# Fitting a minibinder to a DUF3168 domain-containing protein

The binder covers a surface of the target, a DUF3168 domain-containing protein, where a long loop leads into a helix. Nonpolar side chains lie there among charged ones and exposed backbone groups.

Target sequence: MKKGGTQIEKDVFDTFQTEIGAFVRGGVYLQGTRPHNSFEEDCVIGFLTGLDKDIQEGKVNINFYVPKINAGSQKKIKNIARILEIEAFICGLVTRITDEYRFYQEQTIHSFEEDDNQTLVNVTLRYKRFSNY

Starting binder, 92 residues: MSDEELIEKAKEYAELIKLAEEYEKAGDDEGFEEVFDELIAIIAEETKDNPEMQDELERLKKGFDINKKLVIEFFKQFYEAYFKPRLEAIKQ

In silico complex, binder last:
């Protein structure tokens, strides 16, 4: 039985939320459910794309919002030490095998300026889903 | 601190960043660590009343396998956020 993207997104959330939640300073959210205007170090998990052949495979984003540091002027700076901690944490976490899934990371973790107050750390999780028919 | 002291400190800091870049390119871990310690000490003194910055400095000091290029980027961002605006204020 094939799962849709929302079901796969929930499965990824259920697989990782406890470990991620113990690590981040804010909350862990499904895509679209992060509180509007949150300034916390949150993690957001969202389905990106899938290909449904004999095995379902695709990509899920795991995004961390990392607050910047006030250095005593109008400009804030990246919390680089925390970004490095997140990168190390998630690299050790996301390679995972369950009865239903093989999860892995193939791409380097990437960060961007989200806005003046936070940096976005993006992890693209690859999945292969094996279901017994 | 006086305008002259600020200008001299900013120059020292910028020169230390250049030195850190040279050590990173050369793979000179001992040289990099010495310059790292000096840059951290300057930031720690300038921001001694800033708990967020003190926490970041402690995390950087504790990082054993710190990516040198990212650490240099942090020092450059601090120059842009702290020294540069203050120097511009002197020039009117």
């Amino acid at each position: 039985m094939k799962k849709g993207g929302t079901q796969i997104e929930k499965d990824v959330f259920d697989t990782f939320q406890t470990e991620i939640g113990a690590f981040v300073r804010g909350g862990v959210y499904l895509q679209g459910t992060r509180p509007h205007n949150s300034f916390e170090e949150d993690c957001v998990i969202g389905f990106l794309t899938g290909l449904d052949k004999d095995i379902q495979e695709g990509k899920v984003n795991i995004n961390f919002y990392v607050p910047k540091i006030n250095a005593g002027s109008q400009k804030k700076i990246k919390n680089i030490a925390r970004i490095l901690e997140i990168e190390a944490f998630i690299c050790g976490l996301v390679t995972r095998i369950t009865d239903e899934y093989r999860f892995y990371q193939e791409q380097t973790i990437h960060s961007f300026e989200e806005d003046d107050n936070q940096t976005l750390v993006n992890v693209t999780l690859r999945y292969k889903r094996f279901s017994n028919y | 601190m006086s305008d002259e002291e600020l200008i001299e400190k900013a120059k020292e800091y910028a020169e230390l960043i250049k030195l850190a870049e040279e050590y990173e390119k050369a793979g000179d871990d001992e040289g990099f660590e010495e310059v790292f310690d000096e840059l951290i000490a300057i930031i720690a003194e300038e921001t001694k009343d800033n708990p967020e910055m003190q926490d970041e400095l402690e995390r950087l000091k504790k990082g054993f396998d710190i990516n040198k290029k990212l650490v240099i980027e942090f020092f450059k961002q601090f120059y842009e956020a702290y020294f540069k605006p203050r120097l511009e204020a002197i020039k009117q």

Every structure and outcome here is computed, and nothing has been measured in a laboratory. Each step mutates the current lead, the best design so far, and is judged against it. Target residues are always labelled as such; all others belong to the binder.

## The target's loop and the start of its helix

Step 1. Is predicted binding lost with E52W + E56N + N67V?

Result: Yes, it declines. In the starting design, E52 and E56 of helix 3 rest against target I69, and E56 hydrogen-bonds to the backbone of target I80 and A81. Loop residue N67 has no stable partner. The variant cannot be placed reliably, so disruption of those contacts is only a plausible cause.

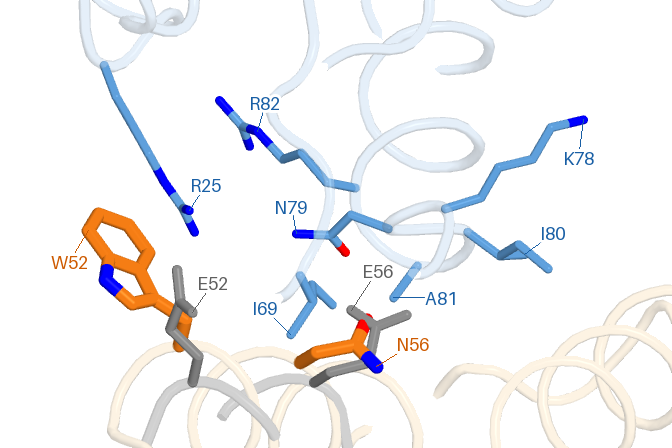
E56N and E52W are shown near target R25, I69 and K78 through R82, with old side chains gray, new ones orange and target residues blue. Dashes in these pictures mark polar contacts in a single prediction; some don't hold up in repeat predictions, and the text doesn't count them.

Step 2. Does R59K + E80K render the binder less effective in the prediction?

Result: Yes, less effective. R59 of helix 3 forms a salt bridge with target E85, while E80 of helix 4 grazes target K75. A lysine at 80 might repel that target lysine, but the variant's position is too uncertain to tell.

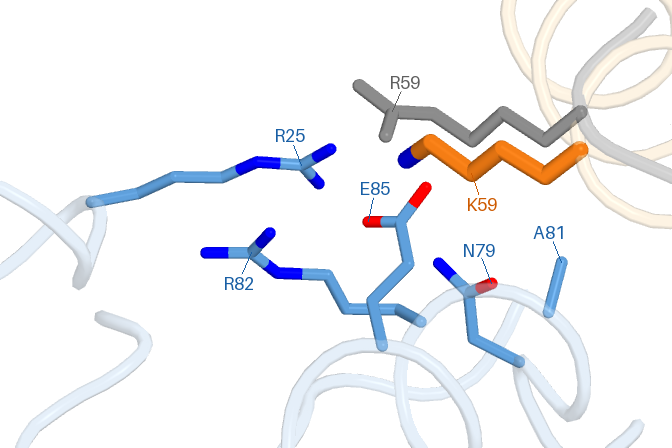
R59K is overlaid on the earlier pose beside target R25, N79, A81, R82 and E85.

Step 3. What does T47Q do to the modelled interaction?

Result: It tightens it, and the variant becomes the current lead. T47 of helix 2 makes no lasting contact, whereas Q47 lies against target A71 and hydrogen-bonds to its backbone. Glutamine's extra length probably brings an amide within reach of the loop.

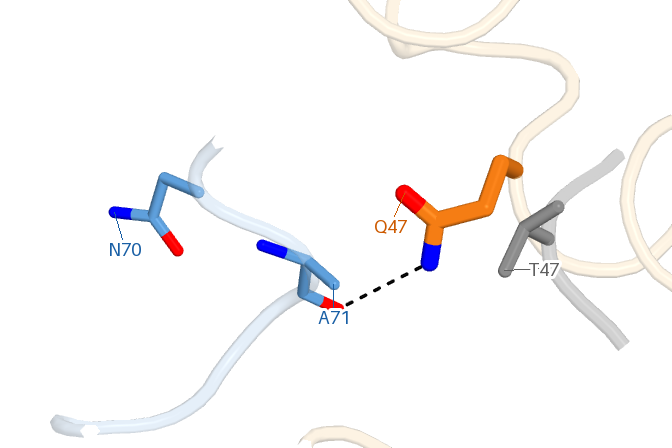
T47Q appears beside target N70 and A71.

Step 4. Is predicted binding lost with I66L + A81V?

Result: No, there is a large gain, and both mutations join Q47 in the current lead. In helix 3, I66 presses on target L84, while L66 only brushes target L84 and A88. In helix 4, V81 keeps alanine's backbone bond to target S73 and its contacts with target K75 and I77. The benefit may be indirect, since E52 gains a bond to the backbone of target N70 and L60 meets target I80.

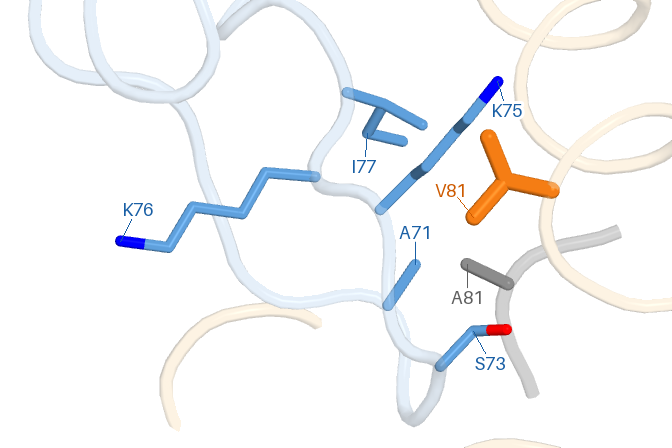
A81V appears with target A71, S73, K75, K76 and I77.

Step 5. Does R59M + Y82L + R86Y make the modelled binder less effective?

Result: Yes, far less. M59 touches target A81 and E85 but cannot form arginine's salt bridge. In helix 4, L82 sits more firmly on target A71 than tyrosine does, while Y86 loses arginine's bond to the backbone of target G72. The added packing apparently cannot replace the polar links.

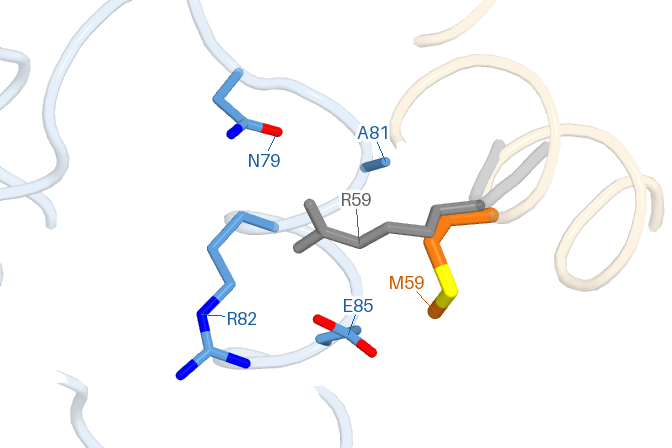
R59M faces target N79, A81, R82 and E85.

Step 6. What does L60D + Y82H + R86S do to the computed interaction?

Result: It loosens it greatly. D60 in helix 3 trades leucine's contact with target I80 for a salt bridge to target R25 and a hydrogen bond to target N79, but approaches negatively charged target E85. H82 and S86 disengage from the loop. Repulsion and lost contacts may outweigh the new bonds.

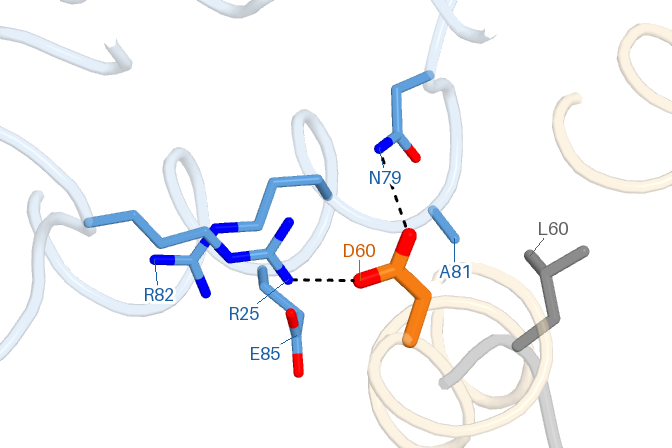
L60D is shown near target R25, N79, A81, R82 and E85, with the old binder overlaid on the new pose.

## The helix 4 face and positions outside the interface

Step 7. Is predicted binding lost with V71T + Q77N?

Result: Yes, it falls sharply. T71 loses valine's light touch on target I80 and L84. Q77 lies against target I77 and K78 and bonds to the latter's backbone, whereas the shorter N77 only skims them. This pair alone cannot show which mutation is responsible.

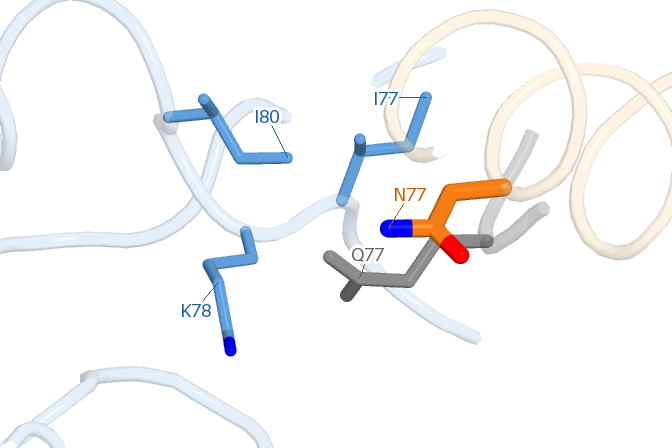
Q77N appears beside target I77, K78 and I80.

Step 8. Is L70A + F74M + F78I expected to make the binder less effective?

Result: Yes, much less. A70 still reaches target I80 and L84, but M74 leaves target I77 and I80 for target I69, and I78 shifts from target A71 to target I77. The smaller side chains probably fill this nonpolar patch less well.

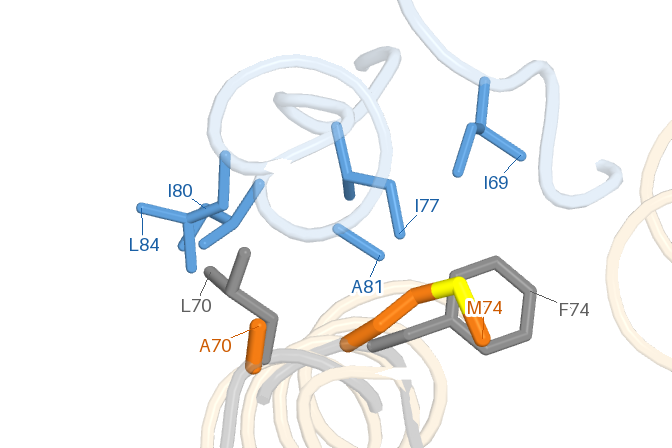
L70A and F74M are shown with target I69, I77, I80, A81 and L84, the old binder overlaid on the new pose.

Step 9. What does L66F + N67P + F74L do to the predicted interaction?

Result: It weakens it greatly. In the current lead, L66 lies at the edge of the contact, N67 hydrogen-bonds to target E87 and F74 covers target I77 and I80. Losing the amide or the ring at 74 could matter, as could proline's rigidity, but no dependable pose emerges.

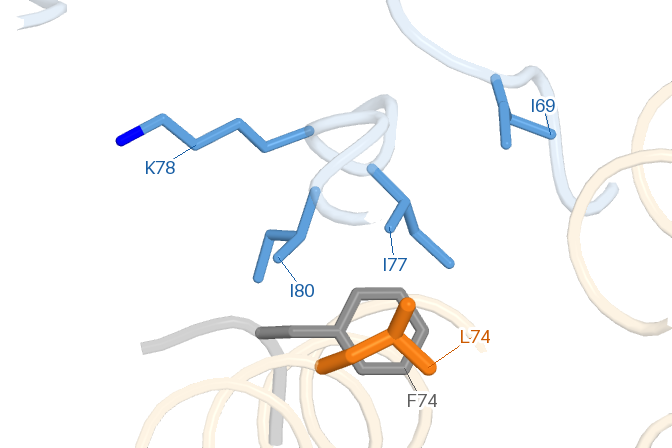
F74L appears with target I69, I77, K78 and I80.

Step 10. Is computed binding lost with M1S + K91A?

Result: Yes, it drops steeply. Neither position, at opposite ends of the binder, holds the target before or after. E52 and E56 lose their bonds to the target backbone, but local contacts do not explain why.

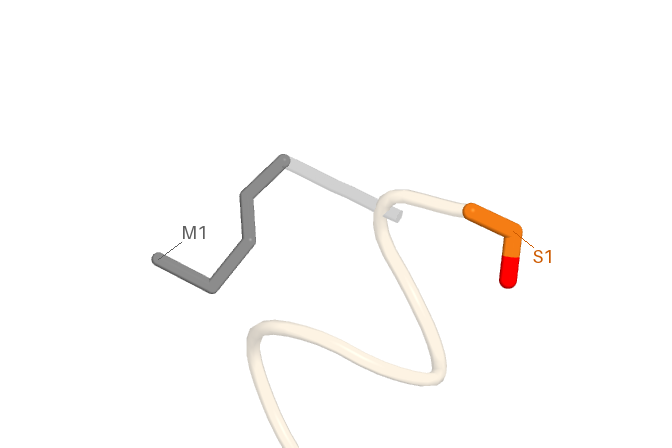
M1S is shown with the old binder overlaid on the new pose and no target residue close enough to draw.

Step 11. Does R59E + Q77E render the modelled binder less effective?

Result: Yes, less effective. E59 replaces the salt bridge to target E85 with a like-charge pairing. E77 keeps glutamine's contacts but sits near target E113. Repulsion at either site is a reasonable explanation.

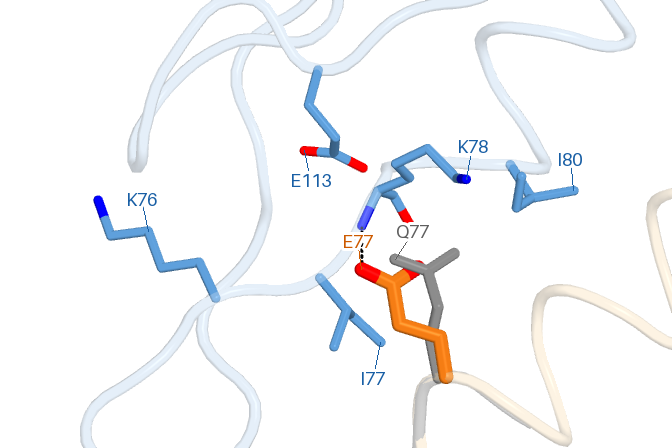
Q77E appears with target K76, I77, K78, I80 and E113.

Step 12. What does L70M + R86M do to the predicted interaction?

Result: It loosens it considerably. M70 retains leucine's contacts with target I80 and L84, while M86 cannot donate arginine's hydrogen bond to target G72. That missing bond is a possible cause, though methionine may also fit differently at 70.

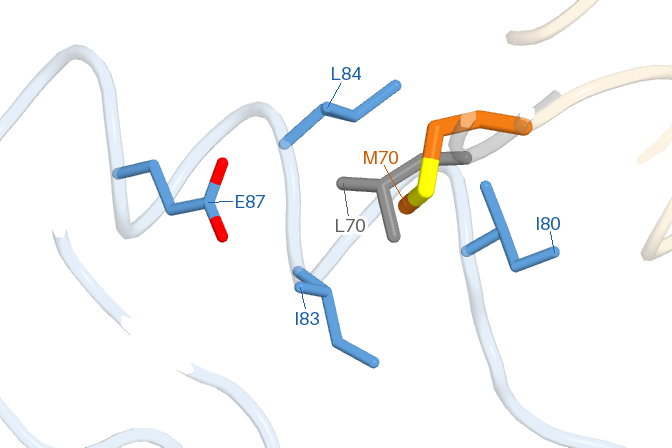
L70M faces target I80, I83, L84 and E87.

Step 13. Is predicted binding lost with K9I?

Result: Yes, by a wide margin. Neither side chain at this helix 1 position engages the target. Elsewhere, E52 and N67 lose hydrogen bonds and L70 leaves target I80, for reasons the contacts do not reveal.

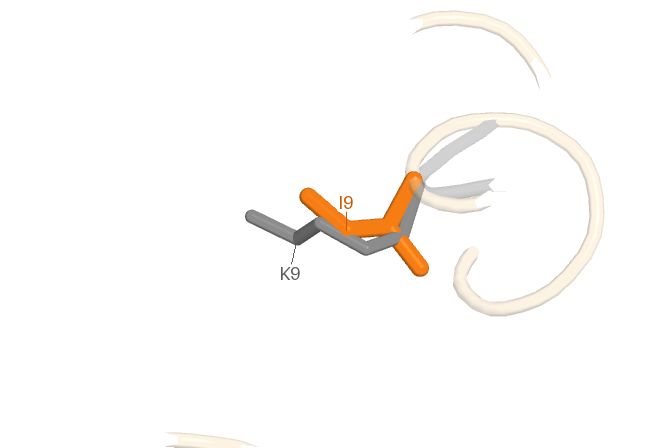
K9I is shown with the old binder overlaid on the new pose and no target residue nearby.

Step 14. Is L70D + E73R + Q77D expected to make the binder less effective?

Result: Yes, far less. D70 gives up most of leucine's contact with target I80 and L84, R73 loses glutamate's salt bridge to target K78, and D77 retains only a faint touch on target I77. The new charges appear poorly matched to these nonpolar and positive partners.

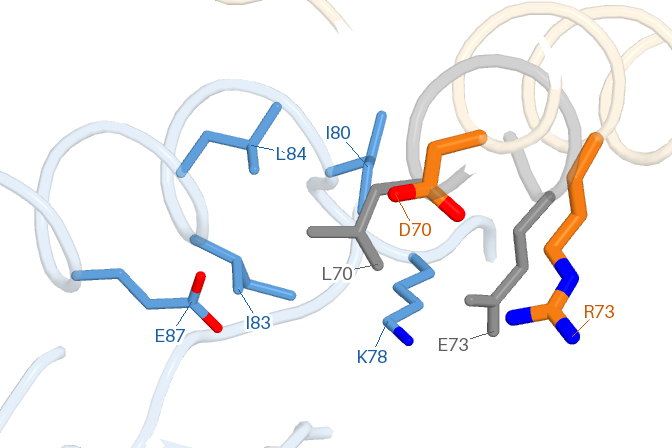
L70D and E73R appear with target K78, I80, I83, L84 and E87.

## The surface around target I77, I80 and A81

Step 15. What does L60V + L70V + R86Q do to the computed interaction?

Result: It weakens it greatly. V60 loses leucine's hold on target I80 and A81, and Q86 loses the bond to target G72, although V70 still meets target I80 and L84. The side chains at 60 and 86 may be too short.

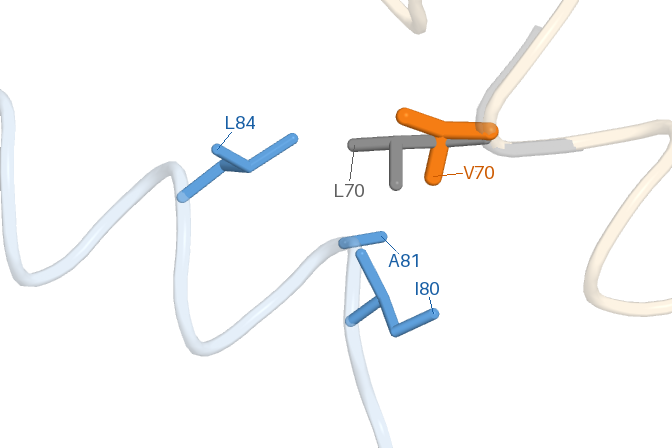
L70V is shown with target I80, A81 and L84, the old binder overlaid on the new pose.

Step 16. Is predicted binding lost with D65H + Q77N + V81A?

Result: No, it improves, and all three mutations enter the current lead. Position 65 in helix 3 has no stable partner either way. N77 keeps target I77 but releases target K78, and A81 keeps the backbone bond to target S73 while shedding valine's packing. These losses do not explain the gain, but they show that Q77 and V81 are dispensable in this combination.

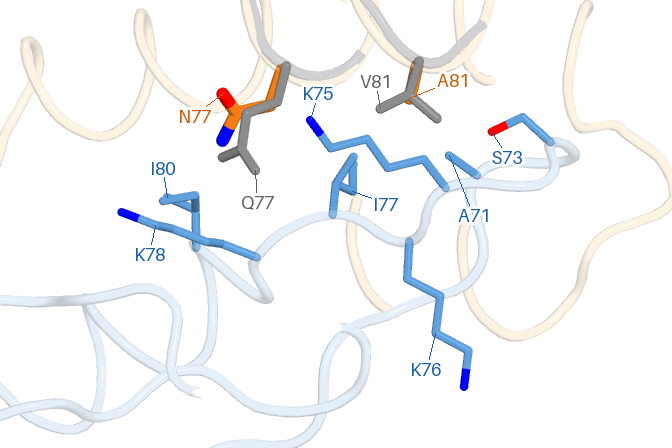
V81A and Q77N appear with target A71, S73, K75 through K78, and I80.

Step 17. Does Q47Y + E56H + R59K make the modelled binder less effective?

Result: Yes, much less. Y47 keeps glutamine's contacts and adds a bond to the backbone of target G72. However, H56 loses the bonds to the backbone of target I80 and A81, bonding to target N79 instead, and K59 loses the salt bridge. Glutamate probably suits 56 because the exposed amides at the start of a helix favor a negative acceptor.

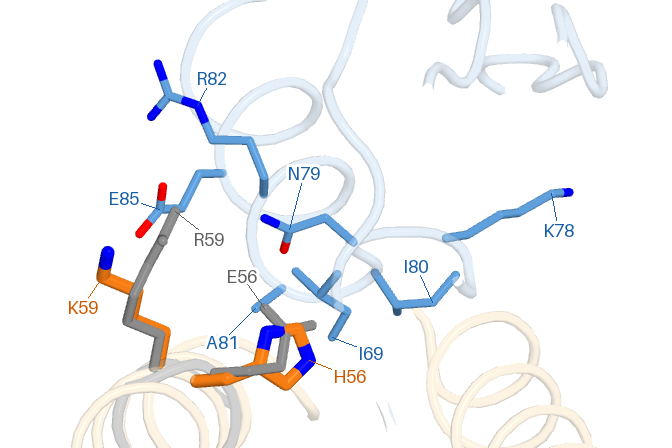
E56H and R59K face target I69, K78 through R82, and E85.

Step 18. What does V71T do to the predicted interaction?

Result: It loosens it. Valine and threonine both graze target I80 and L84, but L60 loses contact with target I80 in the variant. The added hydroxyl may unsettle the neighboring nonpolar packing.

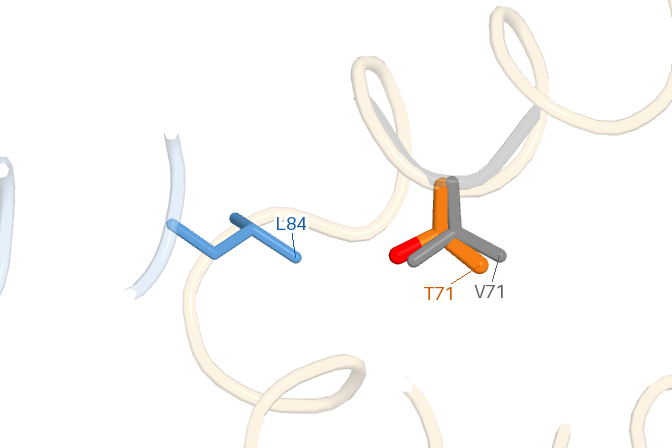
V71T appears beside target L84.

## The whole interface

The best design is the one from step 16, carrying T47Q + D65H + I66L + Q77N, with position 81 back to alanine. It is predicted to bind far better than the starting design.

Final sequence: MSDEELIEKAKEYAELIKLAEEYEKAGDDEGFEEVFDELIAIIAEEQKDNPEMQDELERLKKGFHLNKKLVIEFFKNFYEAYFKPRLEAIKQ

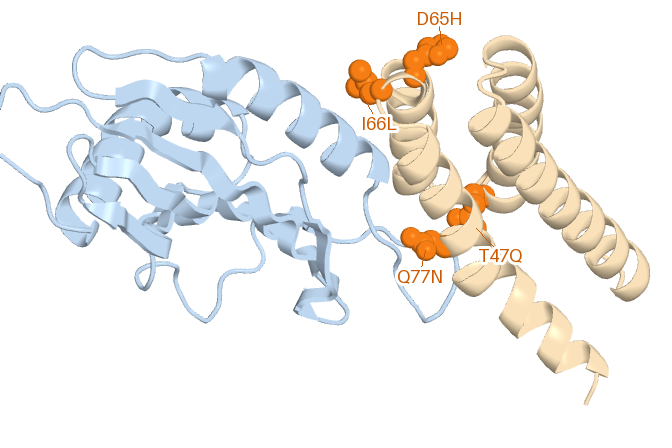
The final complex shows the target in pale blue and the binder in pale orange, with side chains that differ from the start as orange spheres.

The predictions favor a nonpolar center, with L60, L70 and F74 covering target I77, I80, A81 and L84, and M53 and F78 meeting the loop at target A71. Valine is preferred to threonine at 71.

Around that center, they favor polar side chains that reach the target backbone: Q47 to target A71, N50 and E52 to target N70, E56 to target I80 and A81, and R86 to target G72. Of these, only Q47 is tested alone. R59 and E73 supply charges opposite to target E85 and K78, respectively, and N67 bonds to target E87.

The predictions disfavor combinations that put acids at 59, 60, 70 or 77, remove the rings at 74 and 78, or replace E56 or R86. Even mutations outside the interface, such as K9I, can carry a large predicted cost.